# Binding a helical surface on dTTP/UTP pyrophosphatase

A patch of exposed hydrophobic side chains ringed by polar groups poses a double problem: a binder must cover the nonpolar carbon without leaving a charge or a hydrogen-bonding group stranded away from water. The site studied here, on dTTP/UTP pyrophosphatase from Planctomycetia, was a patch of this kind, built from helices and neighboring loops.

Target sequence: MYPSLILASGSPRRRELLTVAGINFQVRLPHADAETPPQAGESPRETVLRLAREKAANVALRTDEGIILAADTLAQCDGLPLGKPRDRAHAREILQTLRGREHTVVTAICLWRRPDDFVAVDAAESHLRMRMLRDEEIESYLDTGLWEGKAGAFGLQDRIDWIEVVNGSQSNVVGLPLELLAILLMNFHE

Starting binder, a 65-residue minibinder: LAEEILREAREAMKAIVHDPSLSREEYQEEVKRLLSAVYDEMVERGVLDSLKEFFRIVQDLAKLR

All structures and binding effects described here were estimated by modeling, and none was tested by experiment.

The starting binder engaged the site mainly through helices 2 and 3. Its Phe55 lay among target Tyr2, Ala21, Ile23, Leu178, Leu181 and Ala182, while several other binder residues gathered around target Ile183 and Met186. Each candidate was made from the best design at that point, the incumbent, and compared with it.

## Around target Met186 and Ala21

The first candidate changed leucine 35 to methionine on the binder, and its predicted affinity matched the incumbent's. Both side chains packed from helix 2 against target Ile183 and Met186. Methionine is unbranched and more flexible than leucine but similarly nonpolar, so it plausibly did the same job. As with every tie, the incumbent was retained.

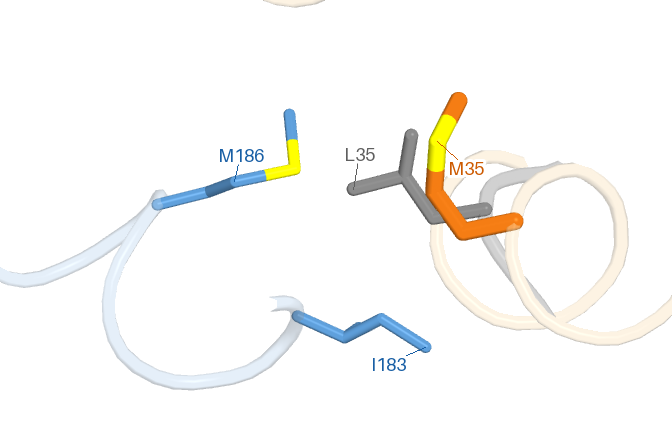
Leucine 35 to methionine beside target Ile183 and Met186, with the old side chain in gray, the new one in orange and target residues in blue. Only one of the repeated predictions is pictured each time, with dashes for its possible hydrogen bonds; the description keeps to bonds found in a majority of the models.

Lysine 52 to alanine, in binder helix 3, gave a candidate likely on par with the incumbent. The lysine had only grazed target Val20 and Ala21, suggesting that its long, charged side chain contributed little. The alanine variant could not be positioned reliably, which left its contacts uncertain.

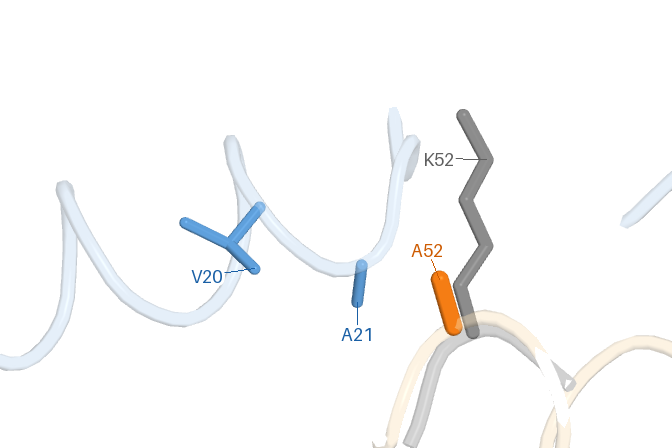
Lysine 52 to alanine near target Val20 and Ala21.

With arginine 65 to glutamate, binding was predicted to worsen. This terminal binder residue had rested against target Met186 and hydrogen-bonded to its backbone. A glutamate side chain cannot donate a hydrogen bond to a carbonyl, which may explain the decline, although the model offered no dependable pose to confirm it. Arg65 stayed.

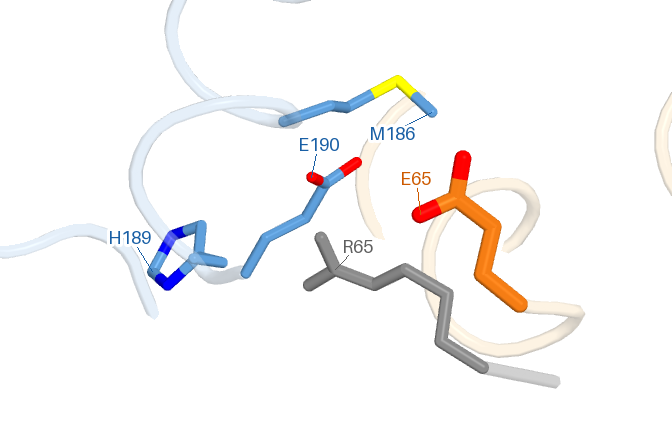
Arginine 65 to glutamate near target Met186, His189 and Glu190.

The next candidate carried alanine 62 to asparagine on the binder, with computed affinity about equal to the incumbent's. Ala62, near the end of helix 3, had packed against target Met186. A larger, polar residue seemed tolerable there, but its arrangement remained unresolved, and it was not adopted.

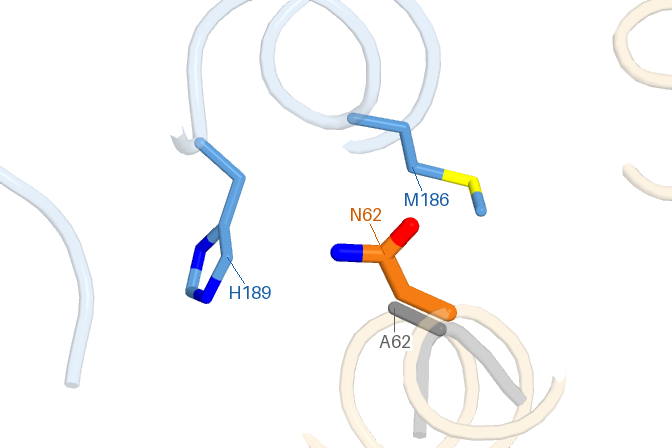
Alanine 62 to asparagine near target Met186 and His189.

Lysine 52 to valine in the binder was likely no better or worse than the incumbent. Valine merely brushed target Val20, and elsewhere binder Arg65 gained a hydrogen bond to the backbone of target His189. Apparently, making position 52 nonpolar was not enough to matter.

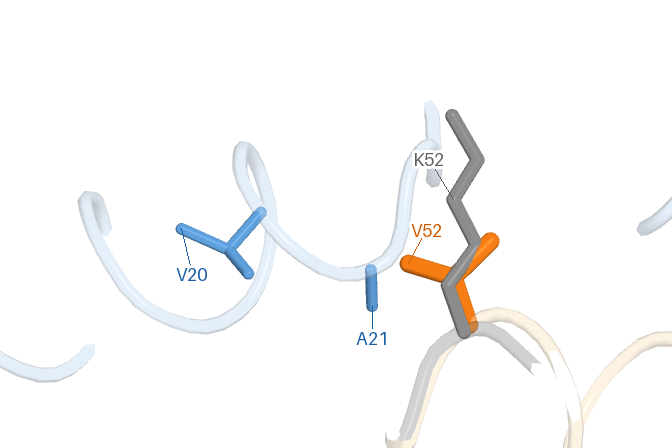
Lysine 52 to valine near target Val20 and Ala21.

Modeled binding with lysine 52 to proline improved greatly, and this candidate became the incumbent. Where lysine had made only glancing contact, the proline ring packed against target Ala21 and Gly22, and the whole binder shifted. Binder Arg24 gained a hydrogen bond to target Asn187, and binder Gln28 and Val31 settled onto target Ile183. In exchange, the salt bridge from binder Lys32 to target Asp122 disappeared, as did the packing of binder Leu35 on target Ile183 and of binder Tyr39 on target Glu179.

Since alanine and valine had been neutral, removing the charge was an unlikely explanation. Proline restricts the backbone and lacks an amide hydrogen, so it may have reshaped helix 3 in a way that suited the new seating.

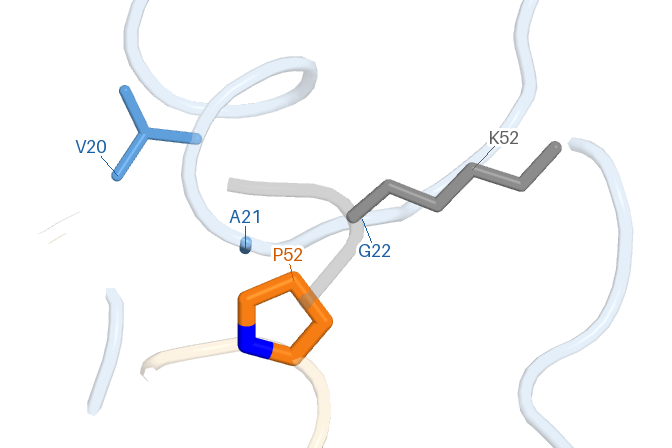
Lysine 52 to proline beside target Val20, Ala21 and Gly22, with the old binder laid onto the new pose.

## Along binder helix 2

Aspartate 40 to histidine was then made on the Pro52 binder, and predicted affinity fell far below the incumbent's. Asp40 had both hydrogen-bonded to and packed against target Gln170. Histidine kept a hydrogen bond but lost the packing. The short carboxylate may have fitted this loop better than a ring, though so small a change in contacts did not fully explain the drop.

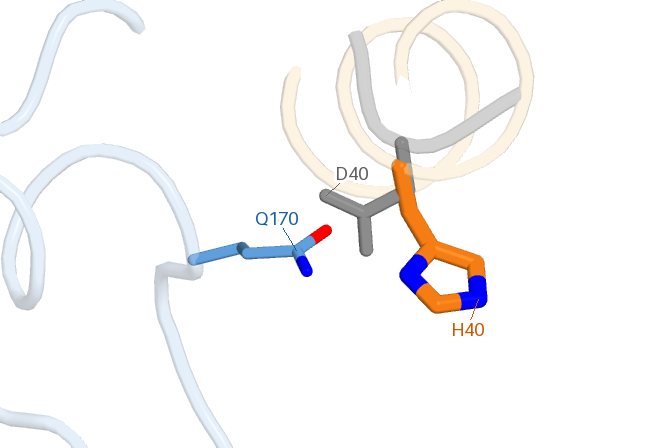
Aspartate 40 to histidine beside target Gln170.

Serine 36 to leucine in the binder was likely a much poorer design than the incumbent. Ser36 had sat against Ser169 in a target loop, and no trustworthy pose emerged for the variant. A bulky hydrophobic group probably lacked room against this polar stretch.

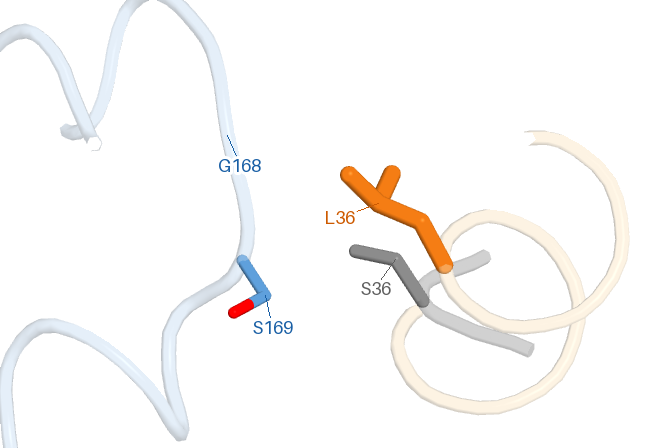
Serine 36 to leucine near target Gly168 and Ser169.

Binding with lysine 32 to tyrosine was expected to worsen sharply. Binder Lys32 had lain across target Glu179 and Ile183, a pairing well suited to a flexible carbon chain with a positive tip. A rigid, neutral ring may have fitted neither neighbor as well, but the variant's placement was too uncertain to tell.

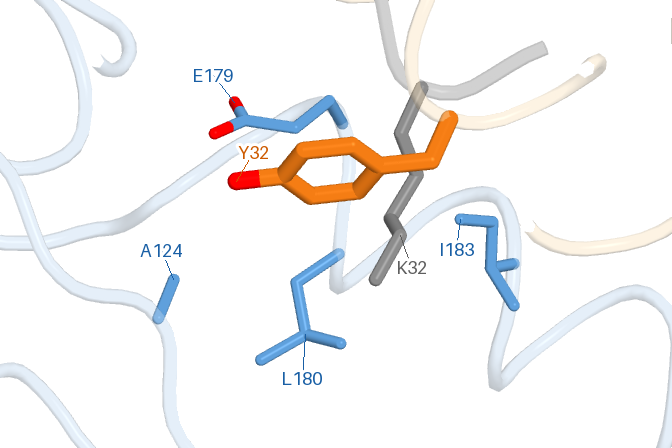
Lysine 32 to tyrosine among target Ala124, Glu179, Leu180 and Ile183.

Another candidate changed tyrosine 39 to isoleucine on the binder, and its computed affinity was greatly decreased. Tyr39 had spanned target Leu17, Gln170, Ser171 and Leu178, whereas isoleucine reached only Leu178 and Glu179. The pose moved: binder Leu35 picked up target Ala182 and Ile183, and binder Leu48 met target Ala21, but the contacts that Arg24, Gln28 and Val31 had gained with Pro52 were lost. The long aromatic side chain had apparently helped hold that orientation. The Pro52 design remained the incumbent.

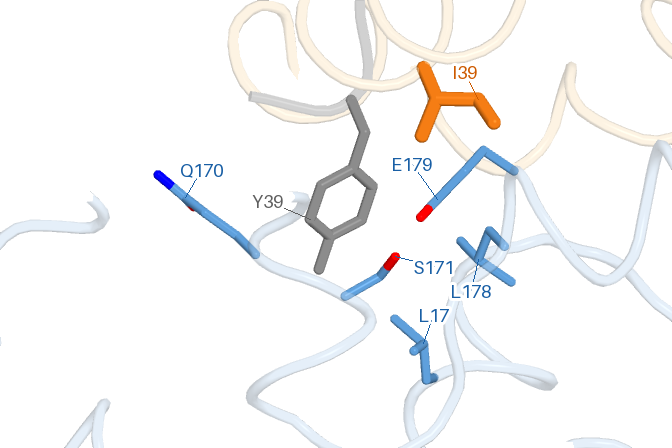
Tyrosine 39 to isoleucine among target Leu17, Gln170, Ser171, Leu178 and Glu179.

Glutamine 28 to glutamate, together with alanine 62 to serine in helix 3, gave a likely better binder than the incumbent, and both were carried forward. Glu28 kept the packing against target Ile183 and added a hydrogen bond to target Asn187, whose amide can donate to a carboxylate. Ser62 packed against target Met186, which alanine had scarcely reached in this pose. Either substitution, or both, could have produced the gain.

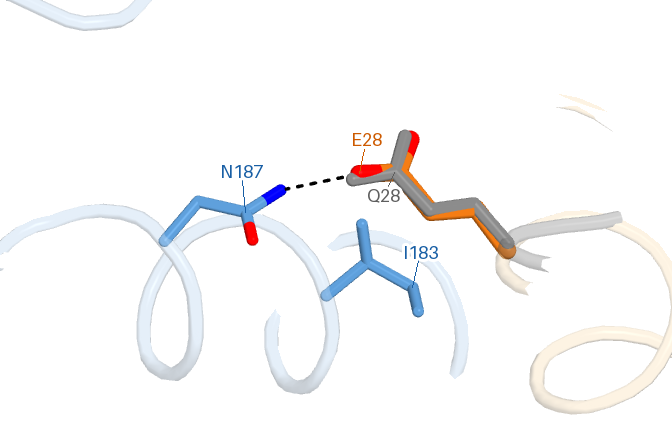
Glutamine 28 to glutamate beside target Ile183 and Asn187.

## Helix 3 and its surroundings

With phenylalanine 55 to arginine, predicted binding became far weaker. Binder Phe55 had packed among target Tyr2, Ala21, Leu178 and Ala182, and its backbone had hydrogen-bonded to Tyr2. The variant yielded no reliable pose. Placing a charge on this largely nonpolar surface would probably cost hydration with little in return, so the phenylalanine's loss was chemically easy to understand.

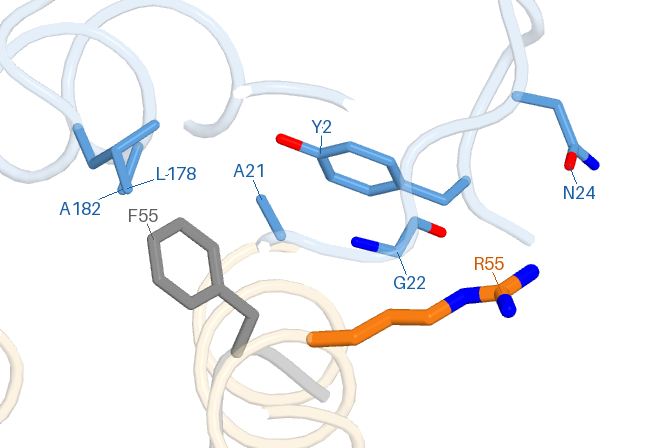
Phenylalanine 55 to arginine among target Tyr2, Ala21, Leu178 and Ala182.

The variant with leucine 48 to arginine on the binder had a modeled affinity level with the incumbent's. Leucine's packing against target Val20 gave way to a salt bridge with target Glu16, while binder Asp40 lost its hydrogen bond to target Gln170. The gain and losses may have canceled, especially as exposed salt bridges compete with water. Leu48 was retained.

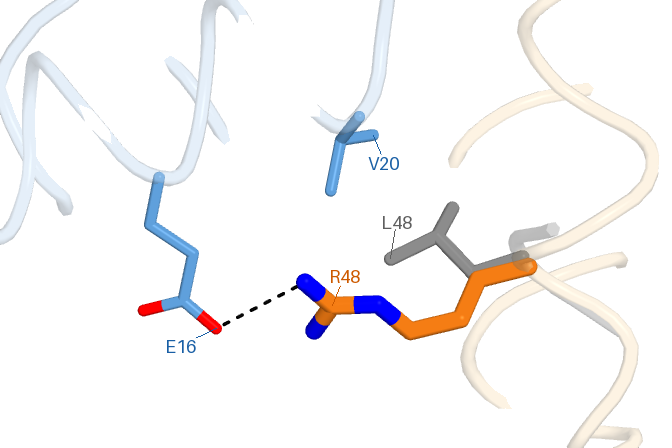
Leucine 48 to arginine near target Glu16 and Val20.

Histidine 18 to phenylalanine, in binder helix 1, was likely equivalent to the incumbent. Neither residue made lasting contact with the target, so the added hydrophobicity had no evident partner. His18 stayed.

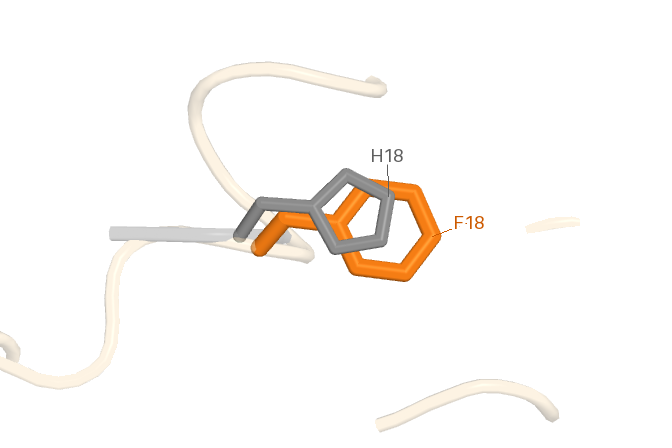
Histidine 18 to phenylalanine, with no target residue close enough to be drawn.

Binding with leucine 51 to tyrosine was predicted to improve, making this candidate the incumbent. Binder Leu51 had packed only against target Val20, but the longer aromatic side chain also reached target Leu178. Around it, binder Tyr39 gained contact with target Val20 and binder Phe55 with target Leu185. Binder Gln59 moved its hydrogen bond from the backbone of target Met1 to that of Ala182. The ring seemed to fill space between the target's helices and draw the nearby packing together.

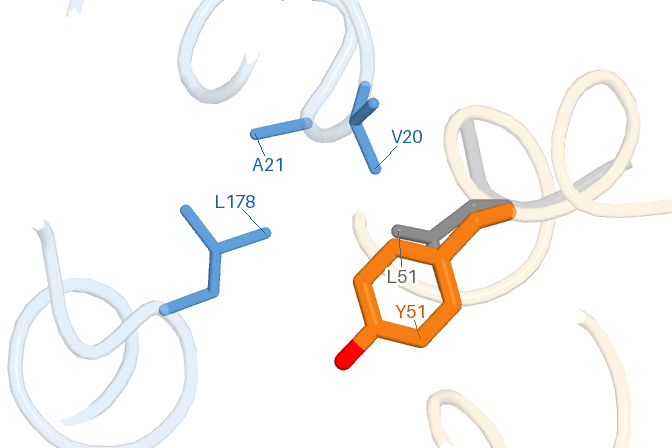
Leucine 51 to tyrosine beside target Val20, Ala21 and Leu178.

Leucine 48 to alanine and serine 62 to glycine were made together on the binder, and expected affinity dropped steeply. Ala48 no longer held target Val20, and Gly62 hardly met target Met186. The binder shifted, regaining the Lys32 salt bridge to target Asp122 and Leu35 packing on target Ile183 and Met186. However, binder Arg24 lost target Asn187, Tyr27 lost target Met186, and Glu28 lost its packing on target Ile183. Trimming side chains at both ends of helix 3 may have loosened its seating, and glycine also tends to destabilize helices. Neither substitution could be blamed alone, and both were discarded.

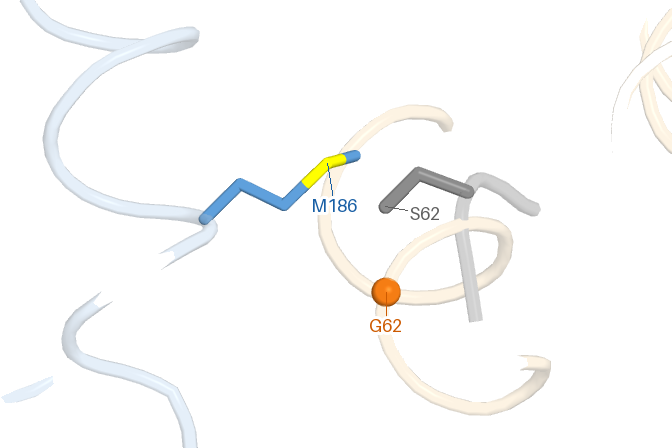
Serine 62 to glycine near target Met186.

Glutamate 28 to histidine with arginine 56 to tryptophan gave a likely poorer binder than the incumbent. His28 still packed against target Ile183 but lacked the hydrogen bond to target Asn187. Arg56 had packed on target Tyr2 and bonded to it through the backbone. Trp56 instead packed on target Met1 and Tyr2 and hydrogen-bonded to the backbone at Ala21 and Gly22, while binder Gln59 lost its contact with Tyr2. The new contacts did not bring a net gain, and the two substitutions' effects could not be separated.

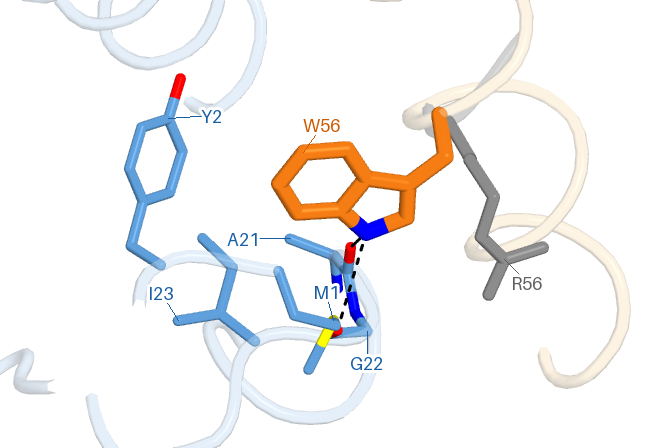
Arginine 56 to tryptophan among target Met1, Tyr2, Ala21, Gly22 and Ile23.

## The interface as a whole

The best design combined lysine 52 to proline, glutamine 28 to glutamate, alanine 62 to serine and leucine 51 to tyrosine. It was predicted to bind far better than the starting design, with a confidently modeled interface.

Final binder: LAEEILREAREAMKAIVHDPSLSREEYEEEVKRLLSAVYDEMVERGVLDSYPEFFRIVQDLSKLR

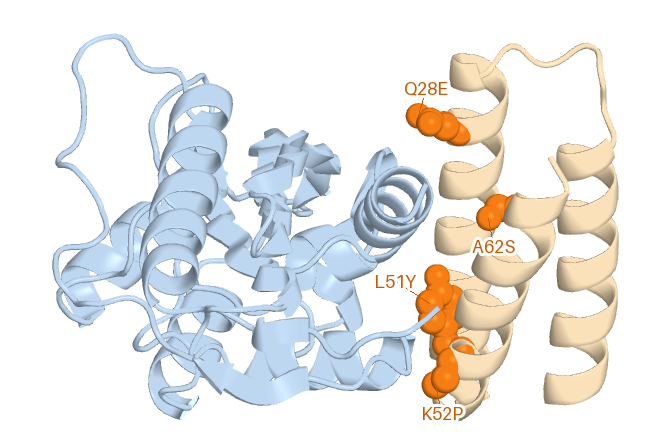
The final complex, with the target in pale blue, the binder in pale orange and side chains that differ from the start as orange spheres.

The predictions favored aromatic residues at binder positions 39, 51 and 55, covering the target's nonpolar surface around Val20, Ala21 and Leu178. Beside target Gly22, they favored proline at position 52, where alanine and valine offered no advantage.

At the rim, the models preferred binder Asp40 against target Gln170, a small Ser36 beside the same loop, and a flexible Lys32 across target Glu179 and Ile183. Binder Arg24 and Glu28 hydrogen-bonded to target Asn187, and Ser62 met target Met186, although the individual worth of these contacts was not isolated.

The predictions argued against a charge at binder position 55, a shorter aliphatic residue at 39, bulk at 36, the rings tried at 32 and 40, and trimming 48 and 62 together. Glutamate at 65 was also disfavored in the starting pose. Overall, they favored a well-filled aromatic center bordered by polar side chains sized to their target neighbors.